# Minibinder design against a Spirosoma viral A-type inclusion protein

The target was a viral A-type inclusion protein from Spirosoma, possibly a single domain of it.

Target sequence: MSTRLGLPVAAVLTACWLTACSDTDRPAVDQAEKDVLSIHDAVMPQMDDLTRAQRQLASRLQTLDSTAETGTASSALRLDEERSQARRLLRDLRVADSLMTHWMAQYRYDTLATLPTDEALRYLDQQKASITDVKNKVNESLDHTRQFLATP

Starting binder: MSLFEKVQEGIEELRELLEEAEELVKKLKPEDREEAARQIEELKRIYEALVKKAEEIEEEEDREDAQDDLKRLGFAIWDAAVEAARLVRKLQ

Folding the sequences together gives this model.
């Protein structure tokens, strides 16, 4: 017959974890920045698509303007609707392009090291949301333009 | 300020970041220098390619696509400067 008196093992493990949790974790800042930059990098190839789409819409507008000058009364309403849509899409593409360049210009990569860890993480969380919005604007403007240009 | 002048400012900023990284590496223990030196050498190769590309665009500035090329180059310089700044922060 044996009587067991066990010491709680959990107390030892708990002490180890408490001393390992530092509030000065700069690797978390580095990972958060990588997450932000990953979104930026994924959008960058589409910036050439934005430039190309702007040129295609500008060309389509010139064709629509020329057709409106020589068109009949029966076609005038549809041409006006198409021209208005093309102008809106061109404006949307230019806004998306400007949002990316403004995001890059305001990103504080050169001063990030001077921020306390909590401030750096909050800044990077805000920047992640901002670049995600830029991504959505780029994708939406390109998708809408492609749908428009695919329609004769 | 012209887009080419903006490109030159970005190239100069990148150069300054790489010089700062090289100075910081000298303060590392010898056993810690190898990975940092490799990263600096990669960024220096990128820097040299960016400078060469800027010179090529300047030589044919009248080309129809020169402004698009400068915009693309500006993006690449920005990417390299961010990576150089990340390296400087790691070495501090």

All structures and binding changes here came from a computational model assessing predicted interfaces, and none was measured.

## Helix 3 and the surface around Y109

Trial 1 made the change A81→Y, and its predicted binding outlook was strongly negative. In the starting design, A81 on binder helix 3 lay against the target's Y109. With tyrosine there, the model found no reliable arrangement for the complex, so no new contacts could be read. Alanine probably let the helix approach Y109 closely, leaving little room for a second aromatic ring. The starting design remained the incumbent.

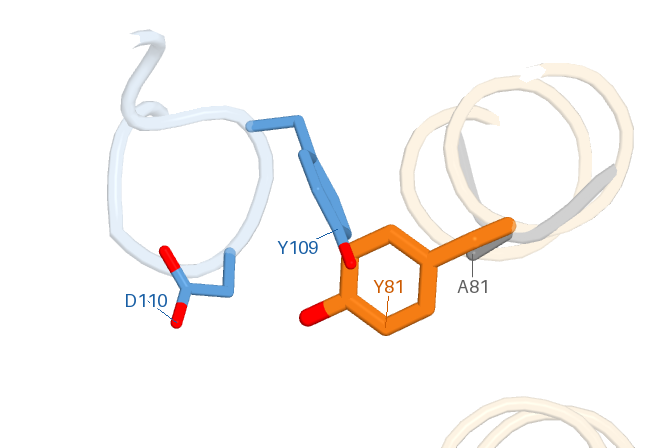
A81→Y near target Y109 and D110, with the variant overlaid on the earlier pose, the old side chain gray, the new one orange and target residues blue. Each close-up shows one of several predicted models, with close polar atoms joined by dashes; the text follows the consensus of the predictions, so the two can differ.

Introduced into the incumbent in trial 2, E16→R/E59→K/E83→A produced a predicted gain in binding. These positions lay on binder helices 1, 2 and 3 respectively, and none held a steady contact with the target before or after, so direct contacts did not explain the gain. The changes made the binder less negative, which may have suited a target face rich in aspartate and glutamate. No single change could be credited, and all three were carried forward.

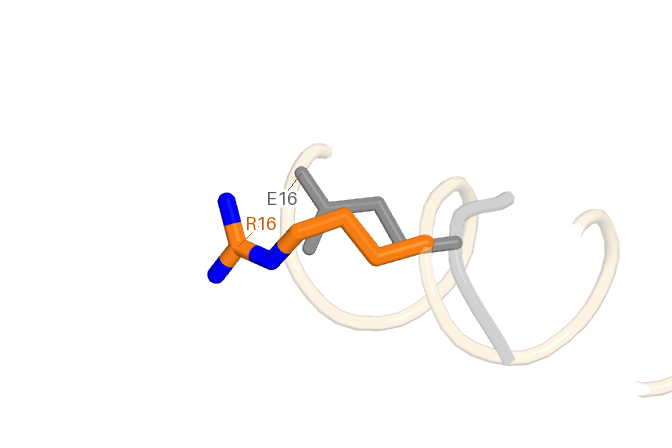
E16→R on the binder, with no target residue near enough to be drawn.

## The E33 and M44 patches

Predicted binding after R89→L, in trial 3, was much weaker. Near the end of helix 3, R89 had formed a salt bridge with target E33, hydrogen-bonded to the backbone of Y109 and rested against L112 and A113. Leucine kept only the A113 contact, the binder moved, and its R86 stopped packing against E33. Arginine offers both a long aliphatic stem and a charged, hydrogen-bonding tip, and this site appeared to need the tip as well. The change was dropped.

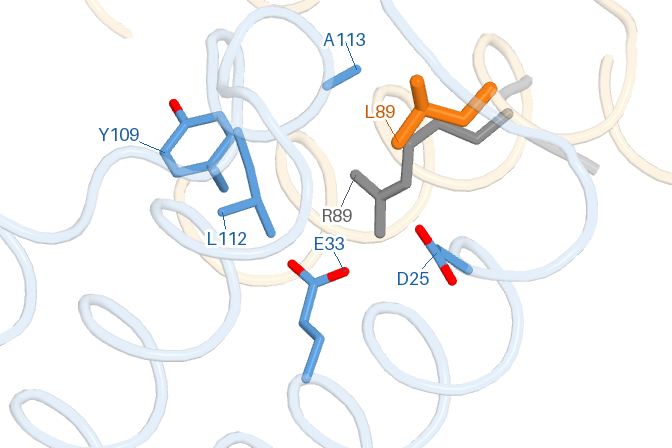
R89→L with target D25, E33, Y109, L112 and A113.

Trial 4 combined E13→M/K71→Y/R86→I, and the predicted outlook for binding was negative. On helix 1, E13 had packed against and hydrogen-bonded to target Y109, whereas methionine only grazed Y109 and D110. Tyrosine at 71 traded a salt bridge with target D97 for a hydrogen bond and packing against D97 and T101. Isoleucine at 86 still touched target E33 but gave up the arginine's salt bridges to D30 and E33. The pose shifted. Lost charge pairing was a plausible cause, although the changes could not be separated, and the incumbent stood.

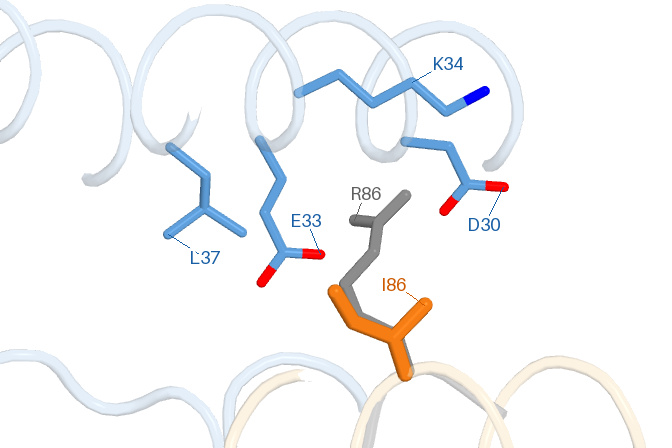
R86→I with target D30, E33, K34 and L37.

In trial 5, E13→D/R72→I/F75→Y produced a predicted loss of binding. The shorter aspartate at 13 no longer held on to target Y109. Position 72 only brushed target D48, as either arginine or isoleucine, and tyrosine at 75 met the same target residues as phenylalanine had: M44, M47 and M104. The binder shifted, bringing its D68 against target T51. The lost Y109 contact may have mattered, as may the added hydroxyl among methionines, but neither was tested alone. None of the changes was kept.

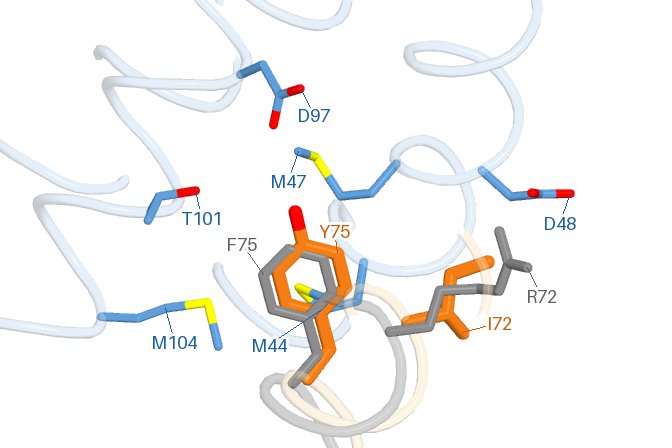
F75→Y and R72→I with target M44, M47, D48, D97, T101 and M104.

## The Y109–D110 loop and neighboring L37

Binding after E13→K, in trial 6, was predicted to be stronger. The glutamate had hydrogen-bonded to target Y109, but at the price of holding a negative charge near D110. Lysine gave up that hydrogen bond, packed against both residues and formed a salt bridge with D110. Elsewhere, binder F75 gained contact with target T101, and binder D79 lost a hydrogen bond to H40. Because this was a lone change, the gain belonged to it, most likely through turning repulsion into attraction. K13 joined the incumbent.

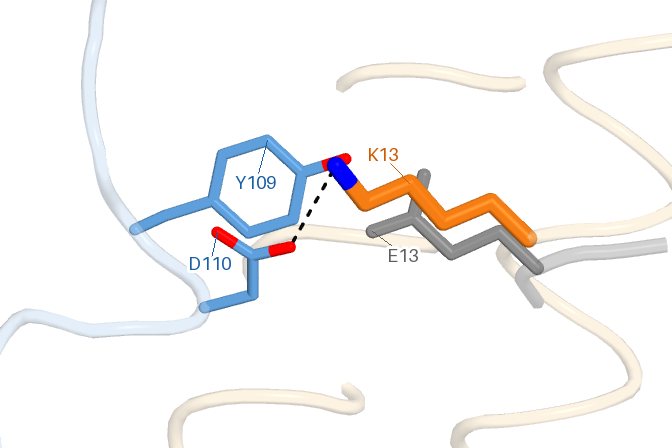
E13→K with target Y109 and D110.

For V82→E, in trial 7, the computed binding outlook was sharply negative. V82 on helix 3 had nestled against target L37 and Y109, and the glutamate variant yielded no dependable pose. Burying a carboxylate between nonpolar side chains costs its hydration, and the nearby target E33 may have added repulsion. Valine was retained.

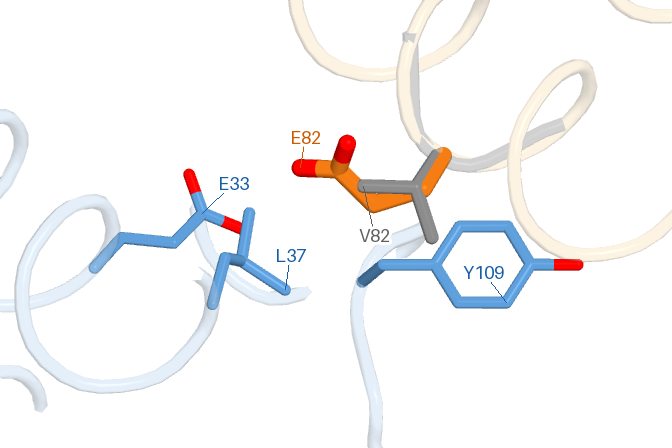
V82→E near target E33, L37 and Y109, with the variant overlaid on the earlier pose.

Applied to the incumbent in trial 8, K13→R/K71→V/V82→A produced a large predicted loss of binding. Arginine at 13 packed against and hydrogen-bonded to target Y109 but did not reproduce the D110 salt bridge, despite keeping the positive charge. Valine at 71 lost the bridge to target D97 and made no steady contact in its place. Alanine at 82 still reached Y109 but not L37, and binder F75 lost touch with T101. With each site giving something up, the blame could not be apportioned, and the set was discarded.

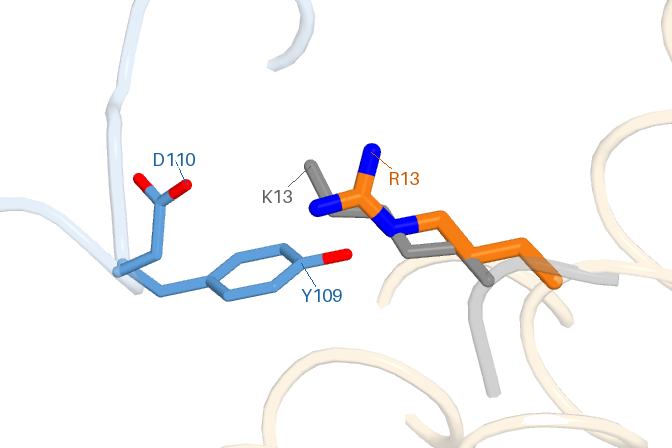
K13→R with target Y109 and D110.

## Along the face of helix 3

Modelled binding after F75→V/A85→Y/R86→H, in trial 9, was far weaker. Valine at 75 kept target M44 and M104 but fell short of M47 and T101. Tyrosine at 85 extended the alanine's Y109 contact to D110, while histidine at 86 offered a hydrogen bond to E33 in place of salt bridges to D30 and E33.

In the shifted pose, binder K13 exchanged its packing on Y109 and D110 for a hydrogen bond to Y109, A81 left Y109, and binder D68 and R72 picked up target T51. The bulky residue at 85 may have crowded its neighbors off the loop, though the losses at 75 and 86 could also have accounted for the result. The incumbent was unchanged.

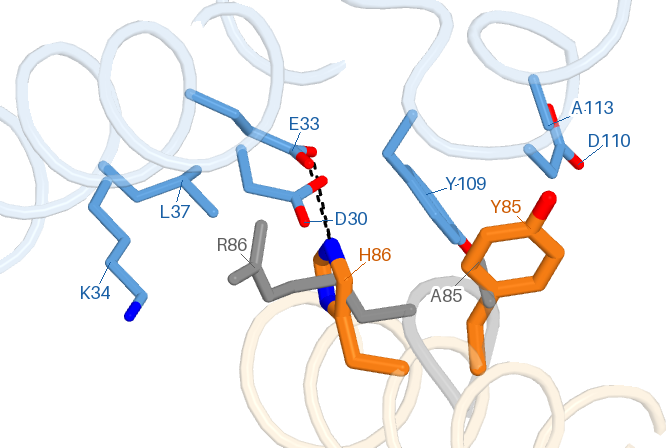
R86→H and A85→Y with target D30, E33, K34, L37, Y109, D110 and A113.

Trial 10 introduced K71→Q/D79→S/R86→M, with a markedly negative predicted outlook. Glutamine at 71 reduced the salt bridge with target D97 to a hydrogen bond. Serine at 79 removed a negative charge from beside target D41, and methionine at 86 abandoned D30 and E33. In the altered pose, S79 grazed the target's V9 and L13 and M86 lay against its W17, all in a hydrophobic stretch near the target's N-terminus. These new partners suggested a disturbed interface, and any relief of repulsion at 79 was not enough to compensate. Nothing was carried forward.

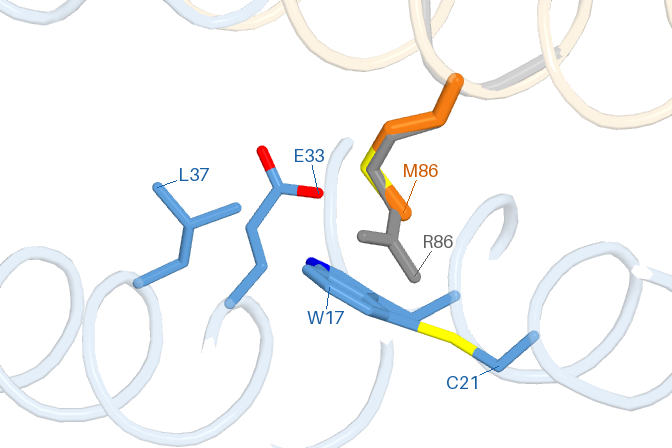
R86→M with target W17, C21, E33 and L37, with the earlier binder overlaid on the new pose.

In trial 11, L17→M/A85→L/R86→S cost the incumbent a great deal of predicted binding. Position 17 on helix 1 made only glancing contact with target Y109 in either form. Leucine at 85 reached Y109 and D110, as tyrosine had, but serine at 86 had no steady partner. The binder moved, its F75 losing target T101 and its R89 losing A113. Every variant that replaced R86 had shifted and fared worse, which pointed to its salt bridges as an anchor, although other changes always accompanied the replacement. This set was also dropped.

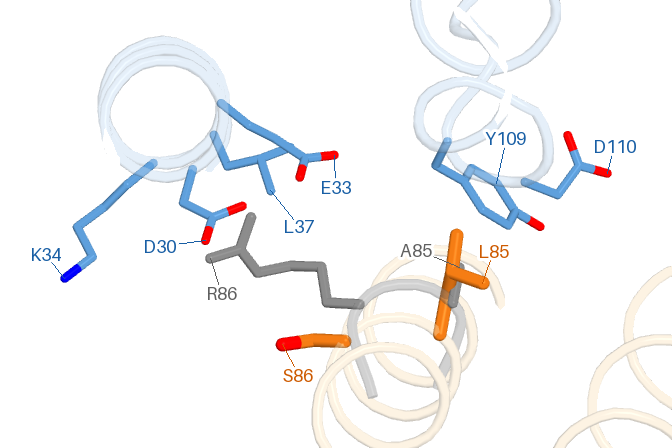
R86→S and A85→L with target D30, E33, K34, L37, Y109 and D110.

Binding after D68→R/F75→E/Q92→F, in trial 12, was computed to be weaker. Binder D68 had formed a salt bridge with target R55, and arginine set two positive charges side by side instead. Glutamate at 75 still touched target M44 and M104 but lost M47 and T101, placing a charge on a largely nonpolar patch. At the binder's C-terminus, a faint contact with target S22 and A113 became an equally faint one with T24. The pose shifted, with the changes at 68 and 75 the likelier causes, and the incumbent stayed.

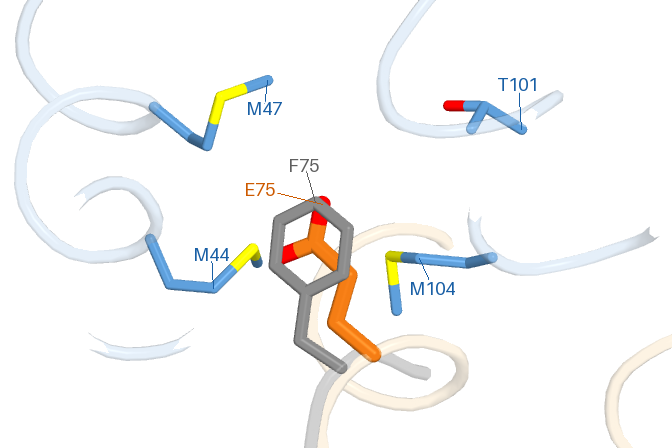
F75→E with target M44, M47, T101 and M104.

## The D41 edge, D110 and the M104 surface

The predicted binding outlook for D79→E, in trial 13, was roughly neutral. Both side chains put a negative charge close to target D41, so the extra methylene apparently neither eased nor worsened the mismatch. D79 stayed in place.

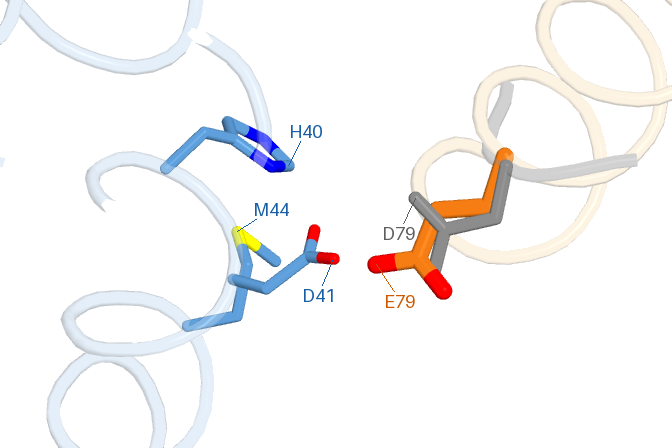
D79→E with target H40, D41 and M44.

Introduced in trial 14, K13→E/R16→E/L87→K produced a predicted loss of binding. Glutamate at 13 recovered its hydrogen bond to target Y109 but again faced D110 with a like charge, forfeiting the salt bridge. Binder positions 16 and 87 had no steady target contact in either form. The result agreed with trial 6, although reversing the charge at 16 or replacing the leucine at 87 could have contributed. The incumbent was kept.

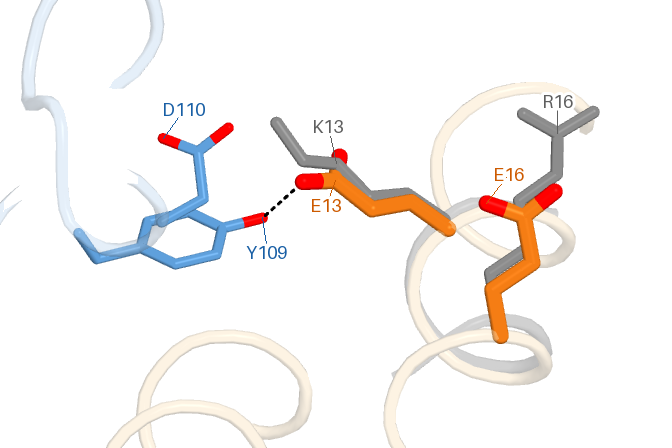
K13→E and R16→E, with target Y109 and D110.

Predicted binding after D68→Y/W78→N/A81→L, in trial 15, was much weaker. W78 had been the hub of helix 3, packing against target L37, H40, W103, M104, Y107 and Y109 and hydrogen-bonding to the M104 backbone. Asparagine retained only packing against M104. Tyrosine at 68 swapped the R55 salt bridge for a hydrogen bond to target D48 and contact with T51, while leucine at 81 still met Y109. Binder F75 gained target M100, and K13 lost its packing against D110. Removing the indole was the most likely cause, though it was not isolated, and the changes were not adopted.

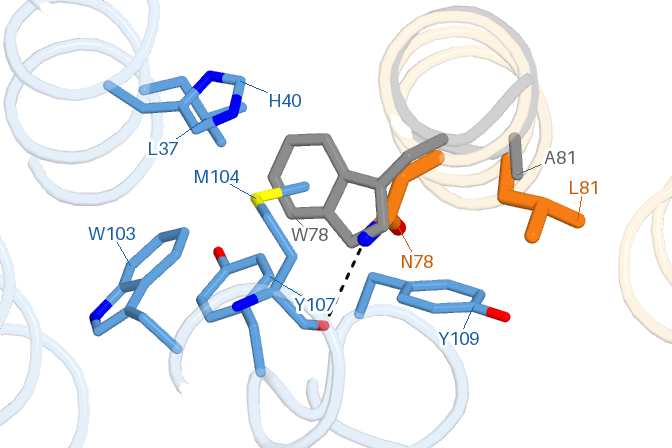
W78→N and A81→L with target L37, H40, W103, M104, Y107 and Y109.

## What the target wants from a binder

The best design was the one from trial 6, carrying E13→K/E16→R/E59→K/E83→A. It was predicted to bind better than the starting design, with a confidently modelled interface.

Final binder: MSLFEKVQEGIEKLRRLLEEAEELVKKLKPEDREEAARQIEELKRIYEALVKKAEEIEKEEDREDAQDDLKRLGFAIWDAAVAAARLVRKLQ

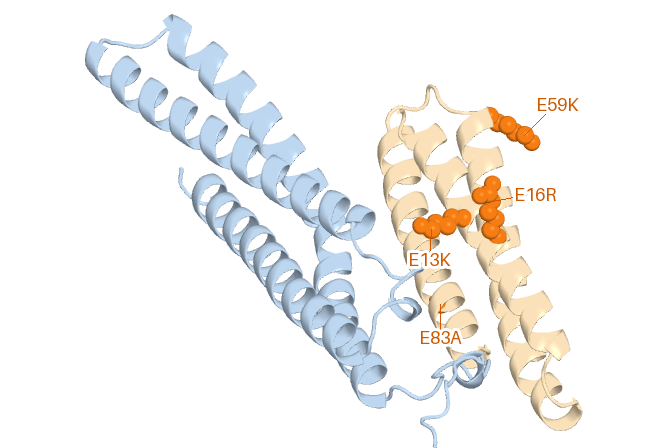
The whole final complex, with the target pale blue, the binder pale orange and side chains that differ from the start shown as orange spheres.

The predictions favored a nonpolar center on binder helix 3. W78 supplied a large ring for the surface around target W103, M104 and Y107, F75 covered the methionine patch, and V82 fitted against L37 and Y109. Alanines at 81 and 85 let the helix lie close to Y109, and no variant enlarging either improved on them.

Around that center, the predictions favored complementary charges: binder K13 for target D110, D68 for R55, K71 for D97, R72 for D48, R86 for D30 and E33, and R89 for E33 and the Y109 backbone. Single changes supported K13 and R89 directly, while the others rested on modelled contacts and combined changes. A less negative binder surface may also have helped, and the repulsion between binder D79 and target D41 remained unresolved.

The changes to avoid, on these predictions, were an aromatic ring at 81, an acid at 82 or 13, and leucine at 89. Combined trials also argued, less directly, against shrinking the aromatic residues at 75 and 78 or giving up the arginine at 86.